The target is YhcF, a GntR-family DNA-binding transcriptional regulator from Corynebacterium.

Target sequence: MQTQTPLFRQVARLLEDGILDGEYTPGSAVPSSIWLSSFHGINPATARRGLNELIARGILIARRGQPAIVAPDAITALVASRKEELPAALAPLIDEATRVNMTQEELLELVSRVAESRGLYAVQG

Starting nanobody, numbered sequentially rather than by an antibody scheme: QVQLQESGGGLVQAGGSLRLSCAASGSNFSDYIMGWYRQAPGKQREFVAISSSGDTEYAGSVKGRFTISRDNAKNTVYLQMNSLEPEDTAVYYCNVEVDDLLYWGQGTQVTVSA

Modelled complex:
Amino acid sequence: MQTQTPLFRQVARLLEDGILDGEYTPGSAVPSSIWLSSFHGINPATARRGLNELIARGILIARRGQPAIVAPDAITALVASRKEELPAALAPLIDEATRVNMTQEELLELVSRVAESRGLYAVQG
Amino acid sequence: QVQLQESGGGLVQAGGSLRLSCAASGSNFSDYIMGWYRQAPGKQREFVAISSSGDTEYAGSVKGRFTISRDNAKNTVYLQMNSLEPEDTAVYYCNVEVDDLLYWGQGTQVTVSA
Repeated sequence: MQTQTPLFRQVARLLEDGILDGEYTPGSAVPSSIWLSSFHGINPATARRGLNELIARGILIARRGQPAIVAPDAITALVASRKEELPAALAPLIDEATRVNMTQEELLELVSRVAESRGLYAVQG
Repeated sequence: QVQLQESGGGLVQAGGSLRLSCAASGSNFSDYIMGWYRQAPGKQREFVAISSSGDTEYAGSVKGRFTISRDNAKNTVYLQMNSLEPEDTAVYYCNVEVDDLLYWGQGTQVTVSA
């Protein structure tokens, strides 16, 4: 099912992930639309649209005749926007927990255990 | 699900011409975004040409020499390659972008001798 994930949005997302993962650092260039087209086999116009979305959001800075660069505050902006997505990502989990009659306390304990097993630890304080 | 089969590759002398074909399976071919890409040994895959609804685009290195076209009655896209140079030697792949999915052919070898 891909009706809500257009290819241009997928291009934007993979570039965002590269920035968050440190592949593209602030001030460095991201791949050009032609490179993205060549590597992923997508329409160059689709690749350009994905890049333009990130420019419009201030994540990338356009340069005439050159690939766009990562904006100085791109990581801060991306972290904020990705945190805003987390409530919606929780909805299927909450629905399943409700279906099996978990209490909120049980769910929070489960989340803590799974988070720790994956390296997300509570701050010692 | 779309299946693609390229044909028309071969050996040609510099300055010569070849016409590649890519036959696509499935319905609604007129809605397909069809592209040609190429890859020389040891090099990254390169965009060559694309045909979408009422529009075409070419890589700068082939513009004026290559022409993409399609025949919707035959579910086939073509790449006419003129004024071939040894640098055009590569495996040429056709692909299709439909419903935000990508499908690839197996490729056809083009070799341009000096």

Every structure and binding effect described here is a computer prediction, not a measurement.

In the first step, the nanobody variant carrying S52G, D100N and L102F is predicted to bind much less tightly than the starting design, which serves as the template. In the template's CDR3, D100 rests against target P6 and L7 and hydrogen-bonds to the L7 backbone, while L102 lies on the target loop at G41 and I42. S52, in CDR2, only brushes target N43. The variant has no reliable docked structure, so the loss cannot be traced to any one contact.

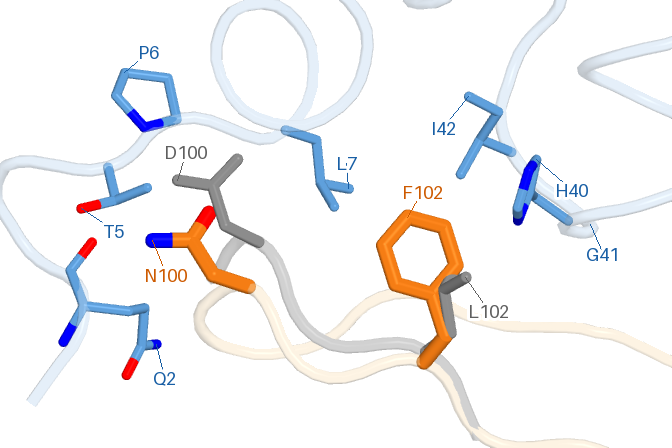
D100N and L102F overlaid on the template's pose near target P6, L7, G41 and I42, with old side chains in gray, new ones in orange and target residues in blue. Dashes in these pictures mark polar contacts in a single prediction; some don't hold up in repeat predictions, and the text doesn't count them.

The modelled effect of D100L with L102G is to weaken binding greatly. Leucine cannot reproduce the aspartate's side-chain hydrogen bond to target L7, and glycine leaves no side chain to cover target G41 and I42. Either could matter, but the complex is too uncertain to tell.

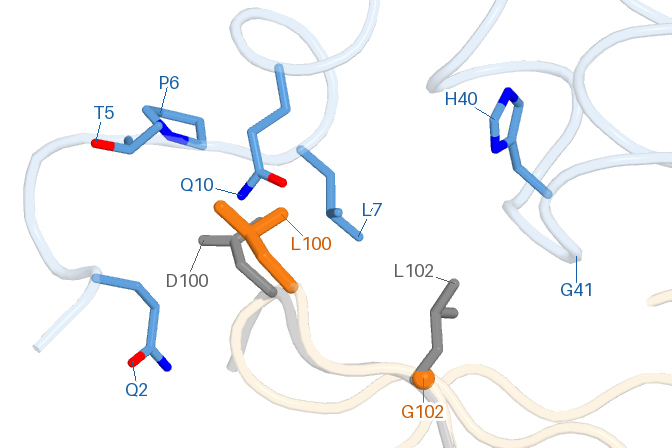
D100L and L102G overlaid on the template's pose, with target P6, L7, H40 and G41.

Relative to the template, D100Y with L102F seems to disfavor the predicted complex strongly, and again no dependable pose emerges. Both mutations put aromatic rings into CDR3. The space beside target P6, L7 and G41 may not accommodate them together.

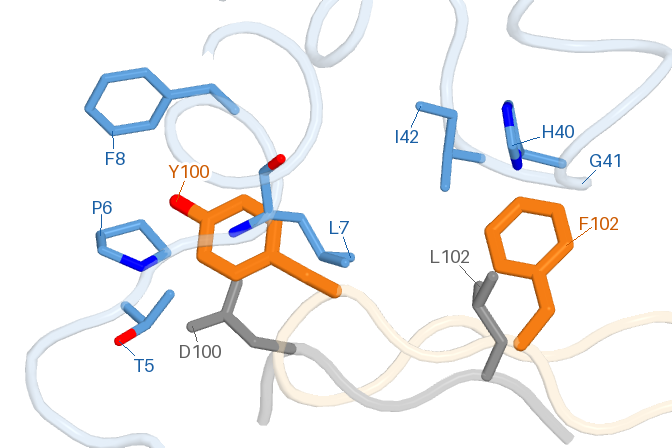
D100Y and L102F overlaid on the template's pose, with target P6, L7, G41 and I42.

The variant with I33V, L101V and L102N is expected to bind far more weakly than the template. Binder I33, in CDR1, lies against target N43, whereas binder L101 has no lasting contact. Valine shortens both side chains, and asparagine puts a polar amide where leucine covered target G41 and I42. Lost nonpolar contact is a plausible cause, though no clear pose confirms it.

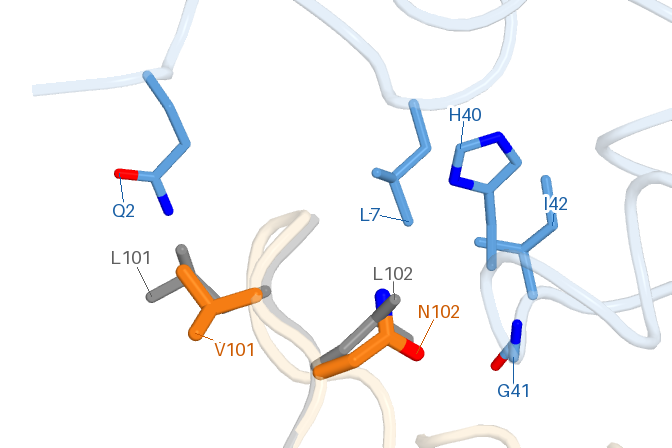
L101V and L102N overlaid on the template's pose, with target L7, G41 and I42.

What I50K, E57L and D100W do to predicted binding is weaken it sharply, leaving the docking unresolved. In the template's CDR2, I50 sits against target N43 and P44, and E57 touches P44 while forming a salt bridge with target R48. The mutations remove that ion pair, add a positive charge nearby and place a bulky indole in CDR3. Their separate costs are unknown.

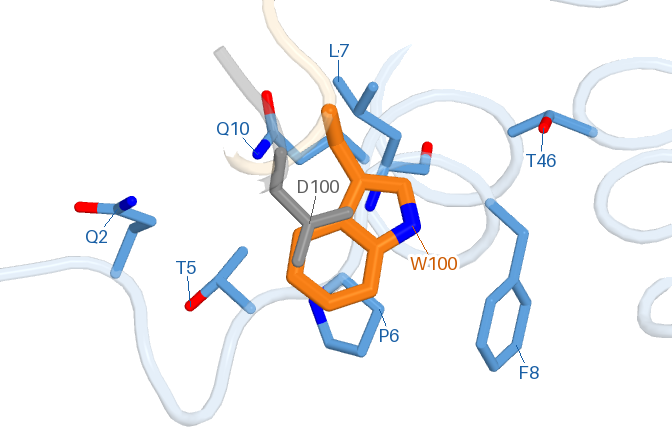
D100W overlaid on the template's pose, with target P6, L7, F8 and T46.

Compared with the template, I33Y, D99Y and L102H together appear highly unfavorable to the modelled complex. Binder D99 has no persistent contact to lose. The other mutations replace aliphatic side chains with rings beside the target's G41 to N43 loop, which might crowd it, but the variant cannot be placed well enough to check.

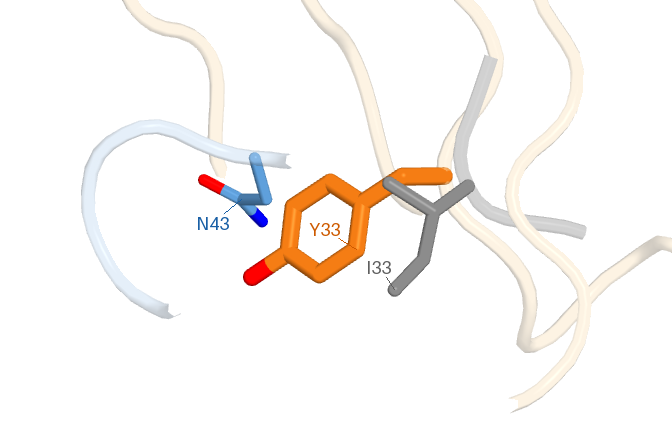
I33Y overlaid on the template's pose, with target N43.

The D100Y and L102I variant is computed to bind less tightly than the template, and its pose is also uncertain. The loss is smaller than with D100Y and L102F, which differs only at binder position 102. At least alongside Y100, an aliphatic side chain therefore seems to suit the surface at target G41 and I42 better than a phenyl ring does.

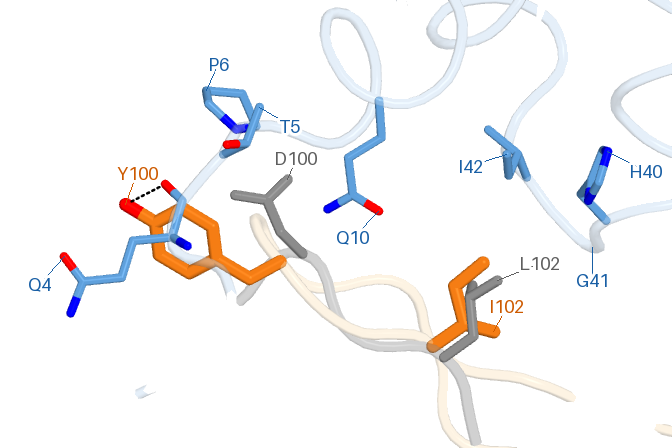
D100Y and L102I, with target P6, Q10, G41 and I42.

The predicted result of combining D55G, L101V and L102N is much weaker binding, with no settled pose. Neither D55, in CDR2, nor L101 holds the target steadily in the template. This leaves the polar replacement of binder L102 as a suspect shared with the fourth step, although L101V is also shared and could act through loop shape.

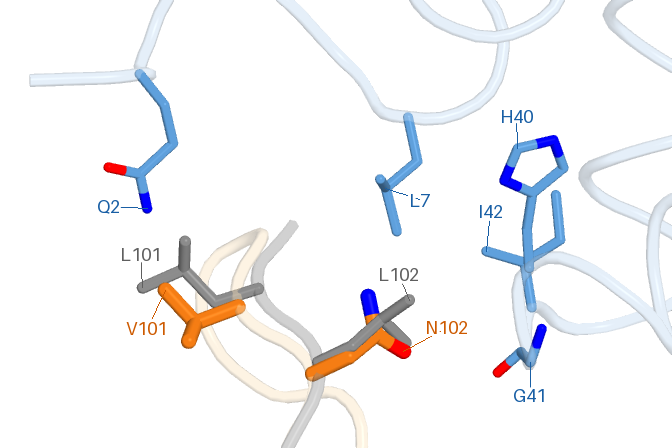
L101V and L102N overlaid on the template's pose, with target H40, G41 and I42.

Set against the template, L101Y with L102S seems to work heavily against complex formation in the model. Serine is small and polar, and would cover less of target G41 and I42 than leucine does. Without a trustworthy structure, any part played by the neighboring tyrosine remains open.

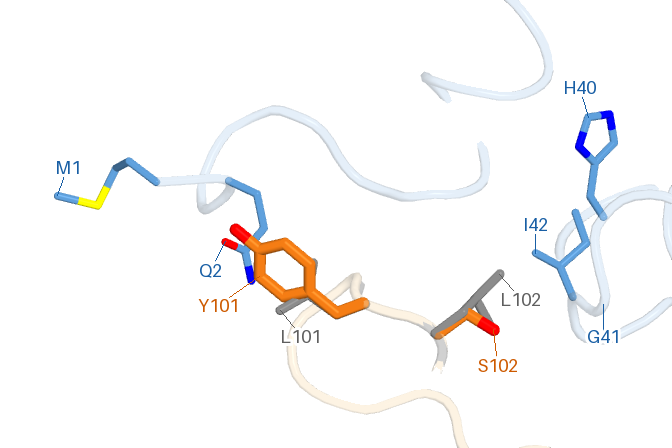
L101Y and L102S overlaid on the template's pose, with target Q2, G41 and I42.

The variant bearing E97S and D99N is predicted to hold the target far less tightly than the template and has no convincing pose. Binder E97 reaches from CDR3 to lie against target L7 and to hydrogen-bond with T46 and the N43 backbone. Serine is probably too short to span these partners. D99N alters no steady contact, but it removes a further negative charge.

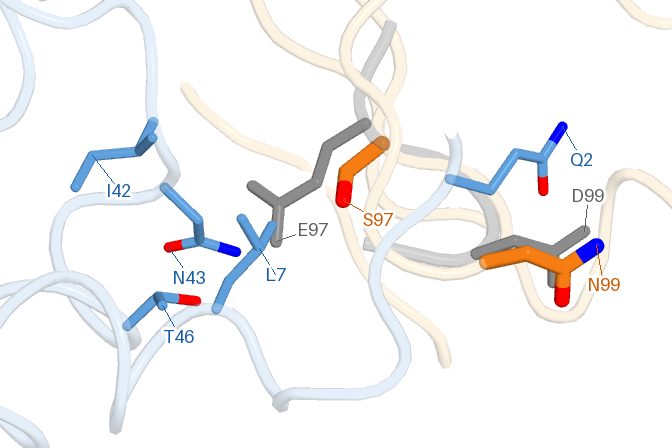
E97S and D99N, with target L7, N43 and T46.

The computed effect of I50K with L101S is a steep drop in binding, again without a clear docking. As in the fifth step, a long, charged lysine replaces the isoleucine against target N43 and P44. Burying that charge could be costly, although I50K is never tested alone.

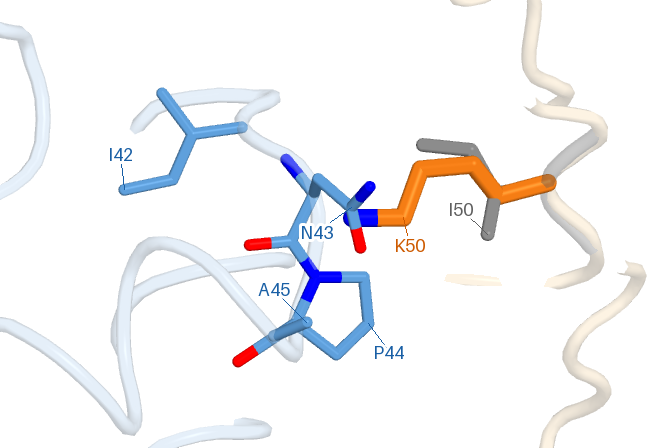
I50K overlaid on the template's pose, with target N43, P44 and A45.

Relative to the template, S52D, D100N and L102V together seem to favor formation of the predicted complex. Binder D52 gains a hydrogen bond to target N43, which serine only grazed. N100 keeps the bond to the target L7 backbone, adds one to the Q4 backbone and lies along Q4, T5 and P6. An amide can both donate and accept hydrogen bonds, which may suit this exposed stretch of main chain. V102 makes only light contact around target G41 and I42.

D100N also appeared in the first step, so it does not ensure a gain, and the credit belongs to the combination. All three mutations are carried into the new template.

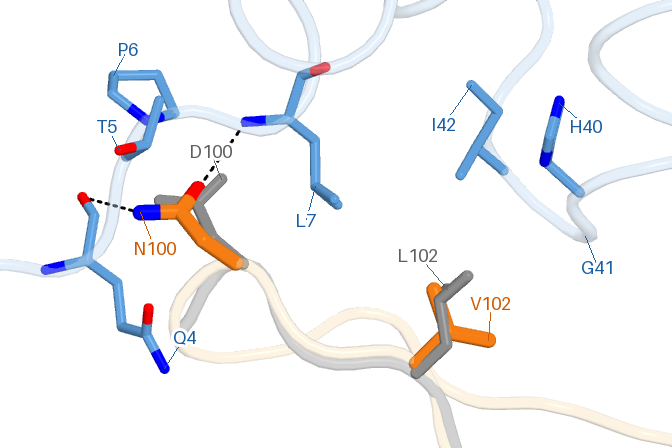
D100N and L102V, with target Q4, P6, L7, G41 and I42.

The D52E and E97Q variant is expected to bind much less tightly than this template. Binder E52 still hydrogen-bonds to target N43, and Q97 retains the glutamate's contacts with target L7, N43 and T46, so the contacts do not explain the loss. One possibility is that a charged carboxylate at position 97 accepts stronger hydrogen bonds than a neutral amide. The longer side chain at position 52 could also contribute.

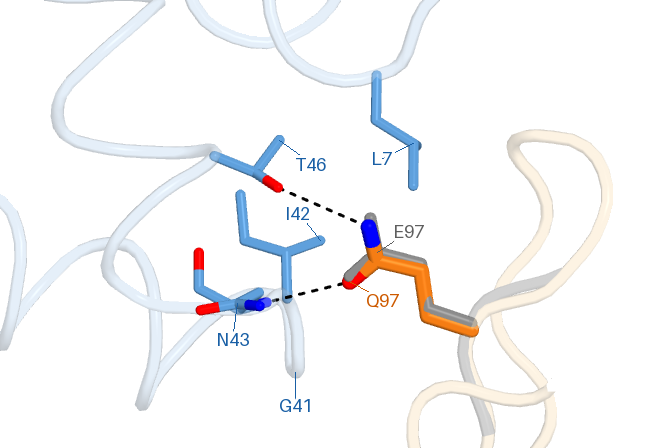
E97Q, with target L7, N43 and T46.

What I33M with I50A does to predicted binding is strengthen it. Binder M33 lies against target N43 as isoleucine did, while A50 gives up N43 and keeps P44. Elsewhere, binder E57 gains contact with target I34, and E97 settles against target T46. A flexible methionine and a small alanine may together let the target sit differently against the nanobody.

The gain comes despite D52 losing its bond to target N43 and N100 losing its hold on target Q4, so those interactions appear dispensable. Both mutations join the template.

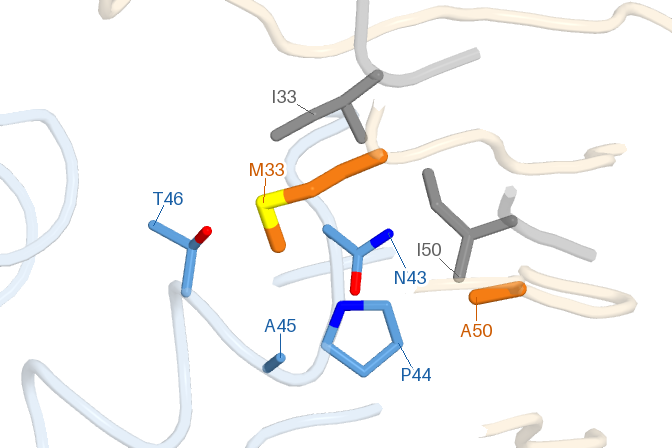
I33M and I50A, with target N43, P44 and T46.

Compared with the updated template, M33Q, E57N and V102H seem to disfavor the modelled complex severely, leaving no credible pose. Asparagine lacks the charge and reach with which binder E57 pairs with target R48. The other mutations put polar groups beside the target's G41 to N43 loop, so several explanations are possible.

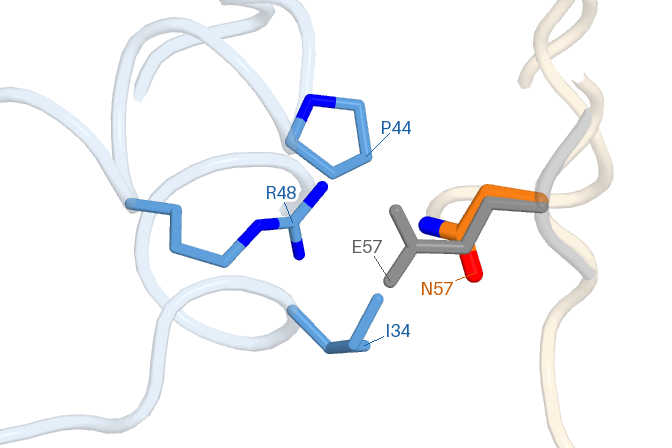
E57N overlaid on the template's pose, with target I34, P44 and R48.

The variant with M34Q and N100L is computed to bind less tightly than the template. In CDR1, binder M34 only skims target N43, whereas Q34 hydrogen-bonds to it through its own backbone. L100 spreads over target Q4, T5 and P6 but loses the bond to the L7 backbone, and binder E57 slips off target I34. The added nonpolar contact apparently does not repay what is lost.

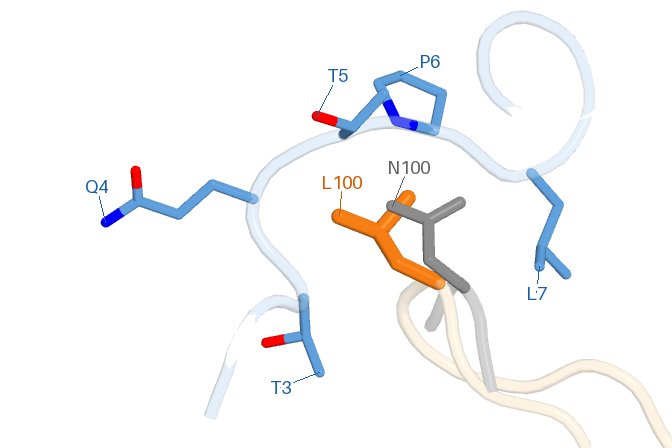
N100L, with target Q4, T5, P6 and L7.

The modelled consequence of E57I with N100S is far weaker binding. Binder I57 still touches target P44 but loses I34 and the salt bridge to R48. S100 leaves target P6 and L7, touching Q4 and bonding to Q10 through its own backbone. Binder V102 gains contact with target L7, but A50 and E97 no longer lie snugly against target P44 and T46. Losing polar anchors in both CDRs may shift the whole interface.

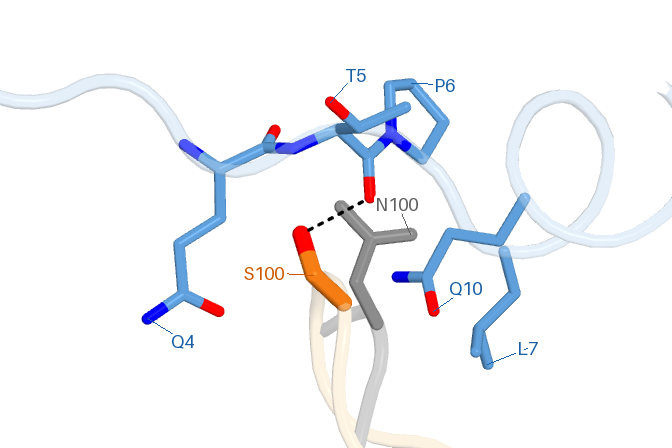
N100S, with target Q4, P6, L7 and Q10.

Relative to the template, E97K with N100T appears to disfavor the predicted complex strongly. Lysine reverses the charge at binder position 97 and cannot accept the hydrogen bonds that glutamate takes from target N43 and T46. Threonine may be too short to reach the target L7 backbone as asparagine does. Both readings are tentative because the docking is unresolved.

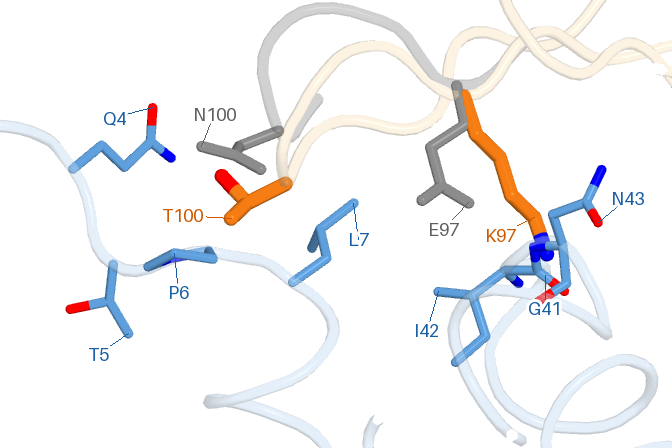
E97K and N100T overlaid on the template's pose, with target P6, L7 and N43.

The S51T and D52I variant is predicted to bind far less tightly than the template. Binder T51 brushes target N43 as serine did, and I52 loses the aspartate's faint contact with target A45. The larger changes lie elsewhere, as binder A50, E57 and E97 cease to nestle against target P44, I34 and T46, respectively. Adjacent beta-branched residues may reshape CDR2 and so disturb contacts they do not make themselves.

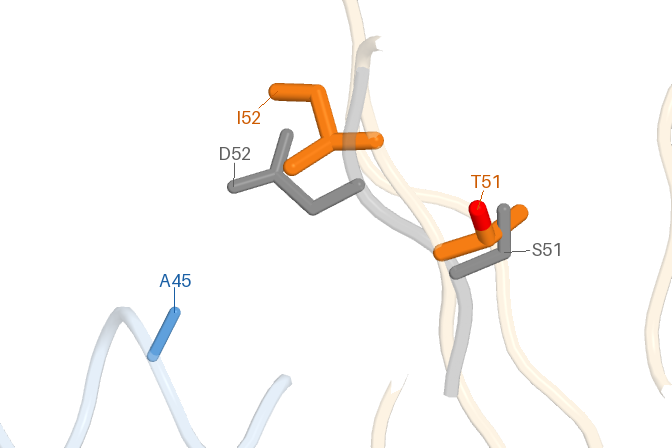
S51T and D52I, with target A45.

The best design overall is the template that carries I33M, I50A, S52D, D100N and L102V. It is predicted to bind far better than the starting nanobody, with moderate confidence in the modelled interface.

Final sequence: QVQLQESGGGLVQAGGSLRLSCAASGSNFSDYMMGWYRQAPGKQREFVAASDSGDTEYAGSVKGRFTISRDNAKNTVYLQMNSLEPEDTAVYYCNVEVDNLVYWGQGTQVTVSA

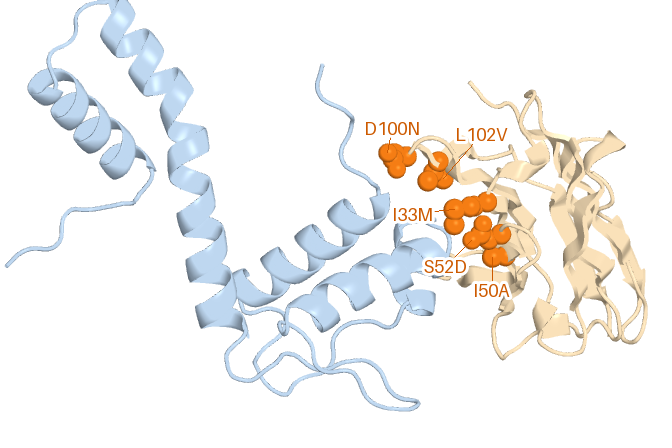
The whole final complex, with the target in pale blue, the binder in pale orange and the side chains that differ from the start as orange spheres.

The predictions favor a binder that surrounds the target's G41 to N43 loop and grips the helices on either side. The nanobody framework supplies much of this grip. Its Y37 hydrogen-bonds to target S37 and the I42 backbone, R45 bonds to the backbone of target S38 and F39, F47 lies over target I34, S38 and P44, and W104 covers target G41. In CDR3, N95 bonds to the G41 backbone. None of these binder residues is mutated, so their importance is inferred from the structure alone.

Among the varied binder positions, the predictions favor glutamate at 97, bonding to target N43 and T46, and glutamate at 57, pairing with target R48. Position 100 appears to suit asparagine or aspartate, which can bond to the target L7 backbone. Methionine at 33 with alanine at 50 fits target N43 and P44, while valine or leucine at 102 and aspartate at 52 complete the favored pattern.

The predictions argue against removing either glutamate, placing lysine at 50, crowding CDR2 with branched residues at 51 and 52, using bulky or hydroxyl-bearing side chains at 100, or putting glycine, polar or aromatic residues at 102. Because every step combines mutations, these preferences are best supported in the combinations in which they appear.